Side-chain changes in a nanobody designed against FlgN

The target was the flagellar biosynthesis protein FlgN from Clostridium.

Target sequence: MVEELKKILIEEERELKGLLDLLDKQYELTIKKEIYALESIVEDIISKNKDVAETEVKRRKLLGNNSISDVVINSQDKELDEIYRRIQKLLNEIKLQKDTNEILIKQQLSFTNKILSLINPKRNVTTYNSYGNIKR

Starting nanobody, numbered sequentially along the chain: QVQLVESGGGLVRPGGSLRLSCAASGSDFILYAMGWYRQAPGKQRELVARIGLFGITAYADSVKGRFTISRDNAKNAVYLQMNSLKPEDTAVYYCNARGLYSASDNYWGQGTQVTVSS

Computed backbone of the complex, before any changes:
Amino acid sequence: MVEELKKILIEEERELKGLLDLLDKQYELTIKKEIYALESIVEDIISKNKDVAETEVKRRKLLGNNSISDVVINSQDKELDEIYRRIQKLLNEIKLQKDTNEILIKQQLSFTNKILSLINPKRNVTTYNSYGNIKR
Amino acid sequence: QVQLVESGGGLVRPGGSLRLSCAASGSDFILYAMGWYRQAPGKQRELVARIGLFGITAYADSVKGRFTISRDNAKNAVYLQMNSLKPEDTAVYYCNARGLYSASDNYWGQGTQVTVSS
């Protein structure tokens, strides 16, 4: 159990780092007012979150009814504890960056929508794929 | 959580017009991409129109030039103006809201029937 849990948590850590990188990019696109890229990065973020969620399902299947914090504590395994602590830090950083990004996106919305109306008031070029996502 | 309620469907003759409305309630509506989908009997649900957070729109080829999607963030509402309606536009029309971060942050209304018939 402990060695398989380490493997799952290392995979989750890598995916969470990827998610944080995408959120950092979202922040940069917001500051730079790169509107088409802001709408297109959403698919990348959703896809990465899906990877995280699938890894969390693997973890819950491994642990069953056991609490992850209890398993980490009771194992007395230093490597497992370090991986778990790194994941907790990443989750906090992701939450902070996501909350920051949402505030900034809200601030940009009225200005950005006005600019898009002026540039392309009647243009309905197909800019989305069949699922409604923007092509780059 | 986002809750969506569609309205404005009905029976209309070919060449007529309808305006669909979608009232959204719940969390930060302005952070959702919005869309209209439709499903005719025996067919898969298909995209009709989408509007992003920043107002970028896209339309299915079959409705371009006839349908217009819009959003009013102050009223938490999305609209679909449907002009020059054809019998093939007959379907249940669904409002969709899609968040920025998770596939599970994807919500649907109950649908409104649009019937285009003589």

None of these binders was made or tested, so all structures and effects on binding are predictions.

The first trial made the change p.Gly99Arg in the binder's CDR3 loop, where glycine only grazed target Val42 and Ile46. Predicted affinity was essentially unchanged, and the starting design remained the reference, the best design so far. Arginine formed a salt bridge with target Glu102, and the binder shifted, gaining backbone hydrogen bonds to target Glu39 while its Leu31 lost contact with target Ile105. The gains and losses may have cancelled.

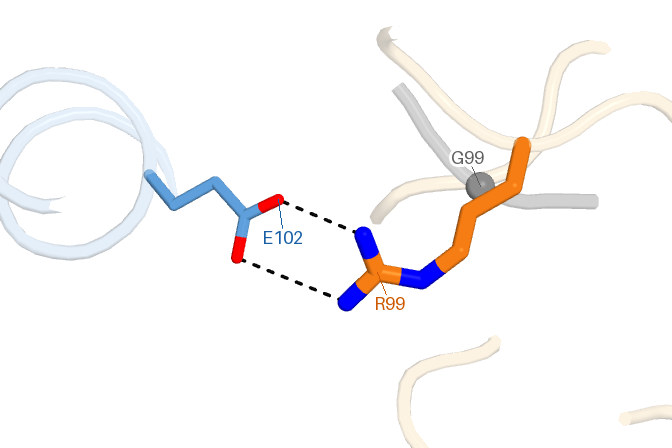
The change p.Gly99Arg beside target Glu102, with the old residue in gray, the new one in orange and the target in blue. Dashes in these pictures mark polar contacts in a single prediction; the text counts only contacts that most of the models share.

The second trial tested p.Leu31Arg in CDR1. The leucine lay against target Glu102, Ile105 and Lys106. Predicted affinity was far lower. Arginine paired with Glu102 and still touched Lys106, but the Ile105 contact disappeared, and binder Asp28 no longer rested against Lys106. An exposed salt bridge competes with water, and this one was probably a poor trade for leucine's nonpolar fit along the helix.

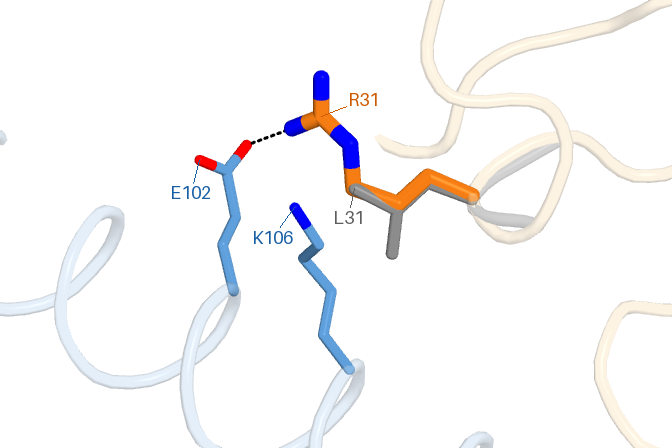
The change p.Leu31Arg with target Glu102 and Lys106, the old binder superimposed on the new pose.

Next came p.Phe54Gln in CDR2. The phenylalanine sat among target Ile35, Leu38, Glu39 and Leu109, with its backbone hydrogen-bonded to Glu39. The variant had much lower predicted affinity. Glutamine kept the backbone bond, but packed only against Ile35. This largely hydrophobic patch seemed to need a broad ring, which a flexible polar side chain could not replace.

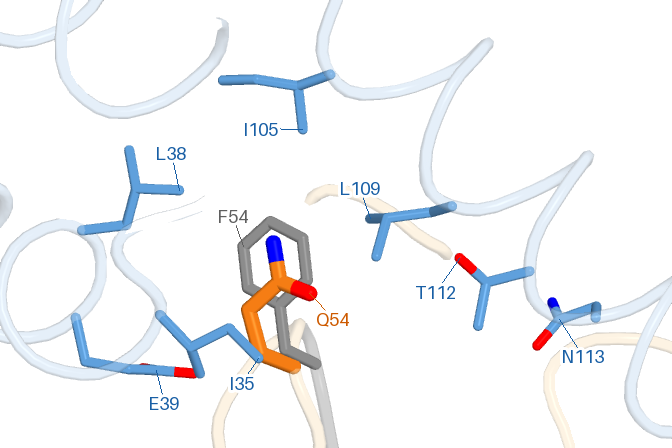
The change p.Phe54Gln among target residues including Ile35, Leu38, Glu39 and Leu109.

The fourth trial, p.Leu100Ile, swapped a CDR3 leucine that touched target Val42 for its isomer. Predicted affinity stayed about level, and the change was not kept. The binder moved, but isoleucine also reached Val42, suggesting that either branching pattern served for this contact.

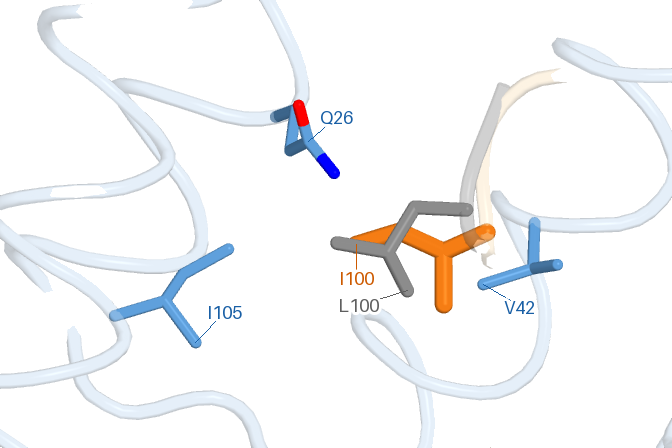
The change p.Leu100Ile with target Gln26, Val42 and Ile105.

In the fifth trial, p.Arg50Tyr replaced a CDR2 arginine that had no consistent contact with the target. Predicted affinity came out lower. Tyrosine made a hydrogen bond to target Glu39 and the binder repositioned, so the direct contacts did not explain the loss. Arginine may have contributed through its charge or by supporting the binder's own loops.

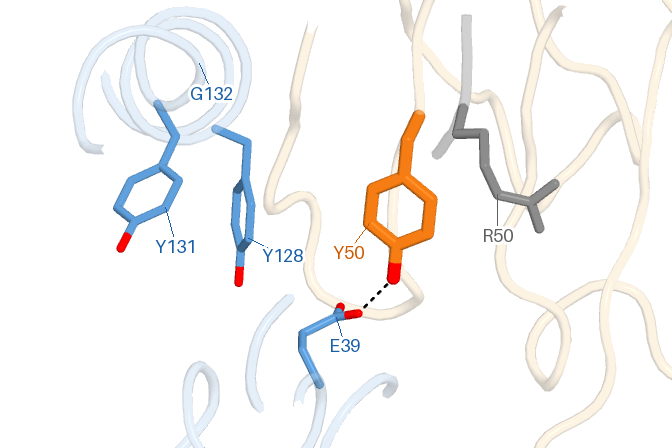
The change p.Arg50Tyr with target Glu39, Tyr128, Tyr131 and Gly132.

The sixth trial made p.Ile30Val in CDR1, where isoleucine leaned on target Lys106 and Leu109. Predicted affinity was higher, and this variant became the reference. Valine, shorter by one carbon, touched the same residues from an adjusted pose. No new contact accounted for the gain, though the smaller side chain may have let the loop settle more comfortably.

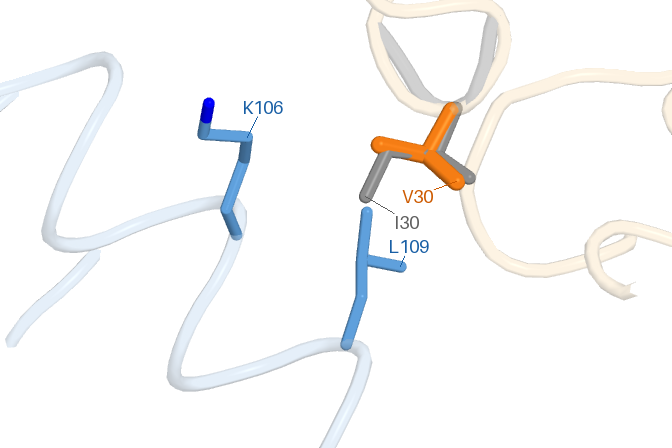
The change p.Ile30Val with target Lys106 and Leu109, the old binder superimposed on the new pose.

With Val30 carried forward, the seventh trial tested p.Arg98Ile in CDR3. The arginine formed a salt bridge with target Glu43. The result was a far lower predicted affinity. Isoleucine settled against target Ile46, and in the altered pose binder Phe54 and Gly55 gained contacts with target Glu39. These apparently could not make up for losing a long, positively charged side chain beside an acidic part of the target.

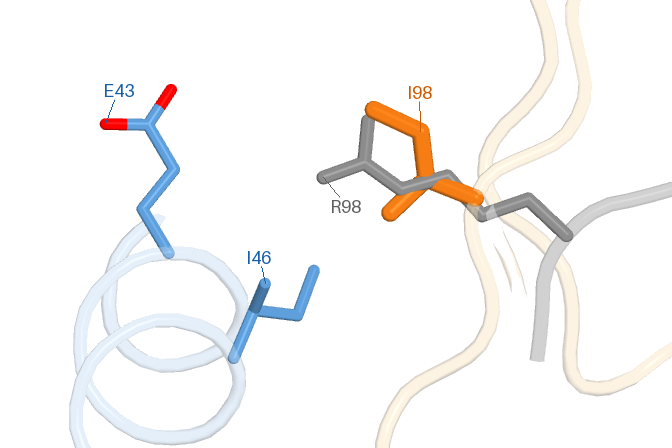
The change p.Arg98Ile with target Glu43 and Ile46.

The eighth trial, p.Tyr101Ile, also lay in CDR3. The tyrosine nestled among target Leu23, Gln26, Ile45, Lys98 and Glu102, hydrogen-bonding to Gln26 and, through its backbone, to target Asn49. Predicted affinity was much lower. The variant could not be placed reliably on the target, so its contacts were unknown. Isoleucine has neither the ring's reach nor its hydroxyl, and the change probably removed an anchor spanning several helices.

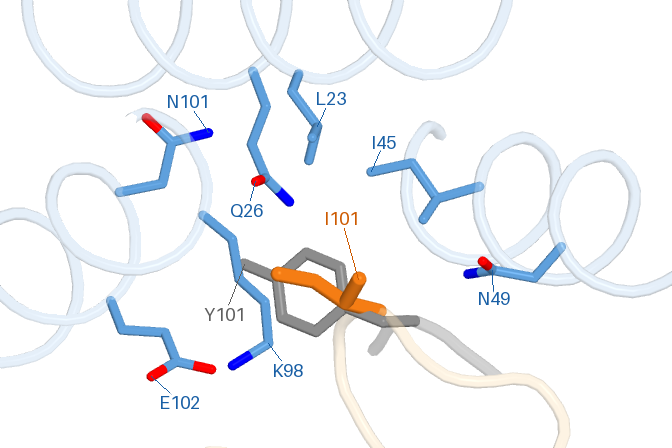
The change p.Tyr101Ile with target residues including Leu23, Gln26, Ile45, Asn49, Lys98 and Glu102.

The ninth trial introduced p.Leu53Tyr in CDR2, where leucine's only steady contact was a backbone hydrogen bond to target Glu39. This gave higher predicted affinity, and Tyr53 joined Val30 in the reference. Tyrosine preserved that bond, lay against target Leu38, Glu39, Val42 and Ile105, and hydrogen-bonded to the backbone of Leu38. Binder Phe54 and Gly55 also gained contacts with Glu39, although Val30 let go of target Lys106. The ring likely filled space that leucine had left unused, while finding a partner for its polar tip.

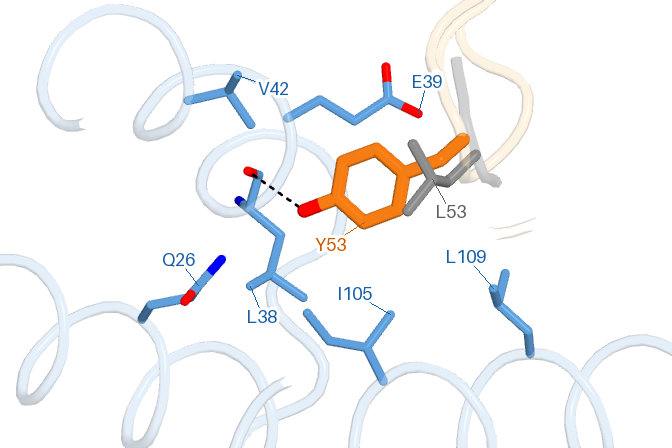
The change p.Leu53Tyr with target residues including Leu38, Glu39, Val42 and Ile105.

The tenth trial tested p.Arg50Thr in CDR2, where the arginine still lacked a stable partner on the target. Predicted affinity was lower than the reference's. Threonine found no partner either, leaving the contacts silent on the cause. As with tyrosine here, some indirect contribution from arginine may have been lost.

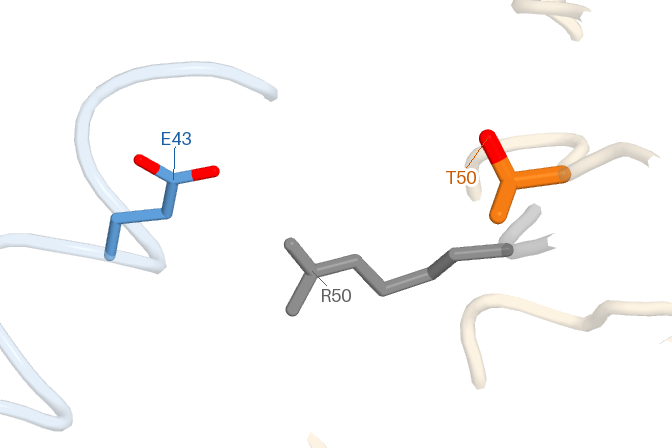
The change p.Arg50Thr with target Glu43.

The eleventh trial made p.Phe54Tyr. In the reference, this CDR2 ring touched target Ile35, Leu38, Glu39, Ile105, Gln108 and Leu109, with its backbone bonded to Glu39. Predicted affinity was higher, and the change was kept alongside Val30 and Tyr53. The pose adjusted, and tyrosine retained the hydrophobic contacts and backbone bond while turning the contact with Gln108 into a hydrogen bond. The likely advantage over glutamine was that tyrosine added a polar group at the patch's edge without giving up the ring.

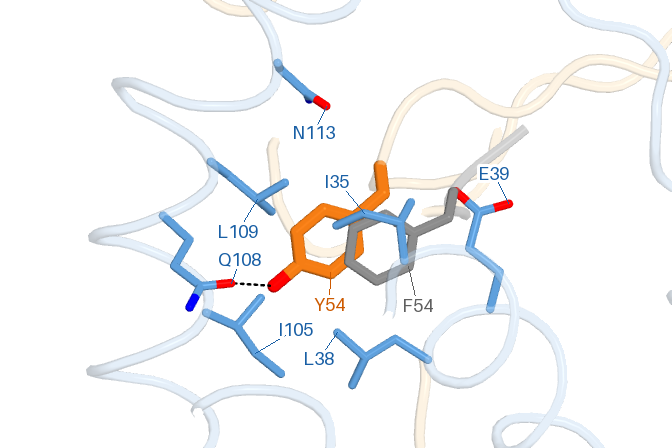
The change p.Phe54Tyr with target residues including Ile35, Leu38, Glu39, Ile105, Gln108 and Leu109.

In the twelfth trial, p.Ser102Pro replaced a CDR3 serine that lightly brushed target Ile46 and Asn49. Predicted affinity ended up far lower. Proline pressed against Ile46, as did binder Arg98, and binder Leu100 reached target Glu102 and Ile105. However, binder Tyr53 lost its hydrogen bond to target Leu38, and both CDR2 tyrosines at 53 and 54 lost Ile105. Proline restricts the backbone, and it may have reshaped CDR3 enough to unseat the neighbouring loop.

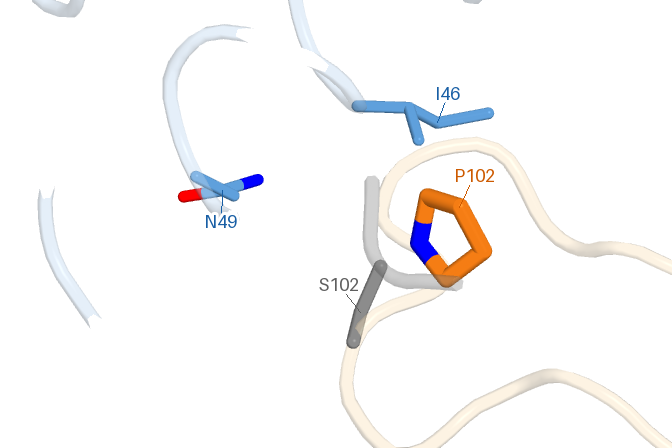
The change p.Ser102Pro with target Ile46 and Asn49.

The thirteenth trial tested p.Tyr54Asn in CDR2. The tyrosine covered target Ile35, Leu38, Glu39, Ile105 and Leu109, with hydrogen bonds to Glu39 and Gln108. The variant's predicted affinity was much lower, and no dependable binding arrangement emerged. Together with the glutamine result, this suggested that hydrogen-bonding ability was of little use here without an aromatic surface.

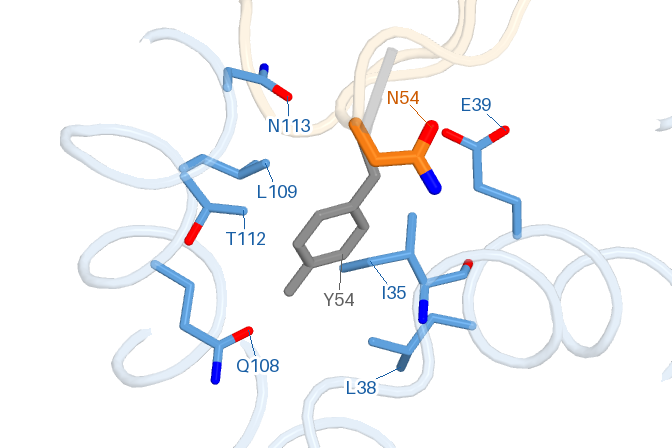
The p.Tyr54Asn variant overlaid on the earlier design's pose, with target residues including Ile35, Leu38, Glu39, Gln108 and Leu109.

The fourteenth trial repeated p.Leu100Ile on the updated reference, where the CDR3 leucine only skimmed target Val42, Ile45 and Ile46. There was no appreciable difference in predicted affinity, and leucine stayed. Isoleucine made firmer contact with Val42, but that contact appeared to count for little.

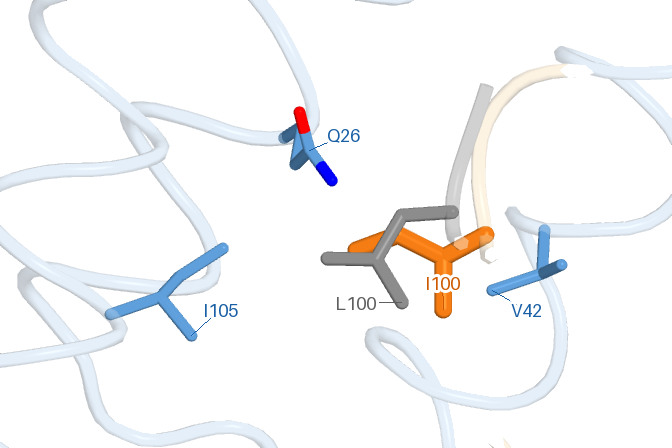
The change p.Leu100Ile in the updated binder, with target Gln26, Val42 and Ile105.

The fifteenth trial revisited p.Arg50Thr. By now the CDR2 arginine rested against Tyr128 and Gly132 in a loop near the target's C-terminus. Predicted affinity was far lower. The binder shifted, and threonine made only a glancing contact with target Thr100. Losing the loop contacts may explain why the penalty was larger than before, though arginine had been favored even without them.

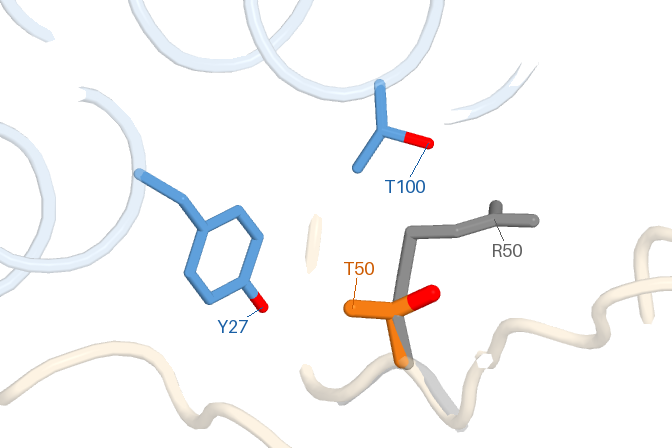
The change p.Arg50Thr with target Tyr27 and Thr100, the old binder superimposed on the new pose.

The sixteenth trial made p.Arg98Lys in CDR3. In this reference, the arginine hydrogen-bonded to target Asn133 and the backbone of target Tyr131. Predicted affinity held roughly steady, and arginine was retained. Lysine had no persistent target contact in the resulting pose, so those hydrogen bonds seemed dispensable. Given the earlier result with isoleucine, positive charge or a long, flexible side chain probably mattered more than any particular partner.

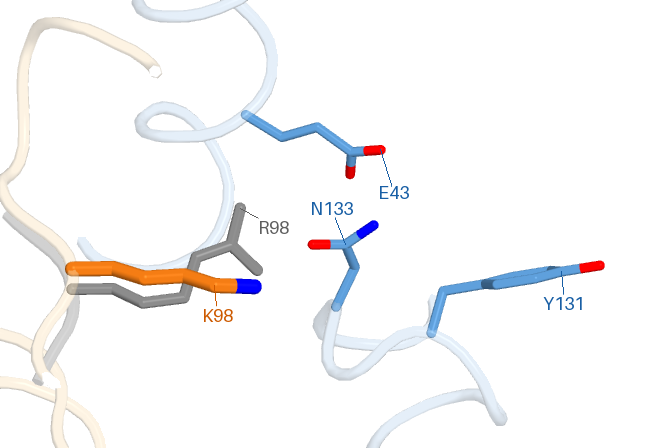
The change p.Arg98Lys with target Glu43, Tyr131 and Asn133.

The best design overall came from the eleventh trial and combined p.Ile30Val, p.Leu53Tyr and p.Phe54Tyr. Its predicted affinity was far higher than the starting nanobody's, and its interface was modelled with confidence.

Final sequence: QVQLVESGGGLVRPGGSLRLSCAASGSDFVLYAMGWYRQAPGKQRELVARIGYYGITAYADSVKGRFTISRDNAKNAVYLQMNSLKPEDTAVYYCNARGLYSASDNYWGQGTQVTVSS

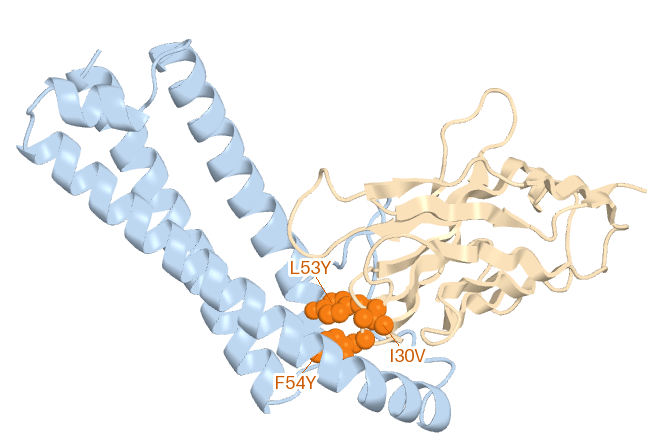
The whole final complex, with the target in pale blue, the binder in pale orange and the changed side chains Val30, Tyr53 and Tyr54 as orange spheres.

Against FlgN, the predictions favored aromatic rings that covered hydrophobic helix surfaces and also made a hydrogen bond. Binder Tyr53 and Tyr54 did this around target Ile35, Leu38, Val42, Ile105 and Leu109, while the CDR2 backbone held target Glu39. Binder Tyr101 did the same around target Leu23, Gln26 and Ile45. In CDR1, the preferred side chains were a compact Val30 and a nonpolar Leu31, beside an unvaried salt bridge from binder Asp28 to target Lys106. Binder position 50 favored arginine, position 98 accepted arginine or lysine, and position 100 took leucine or isoleucine about equally.

The predictions disfavored giving up the binder's rings at 54 or 101, removing the positive side chains at 50 or 98, and placing arginine at 31 or proline at 102. Several of those changes made new contacts and still lowered predicted affinity, so an added contact was most promising when it left the existing anchors in place.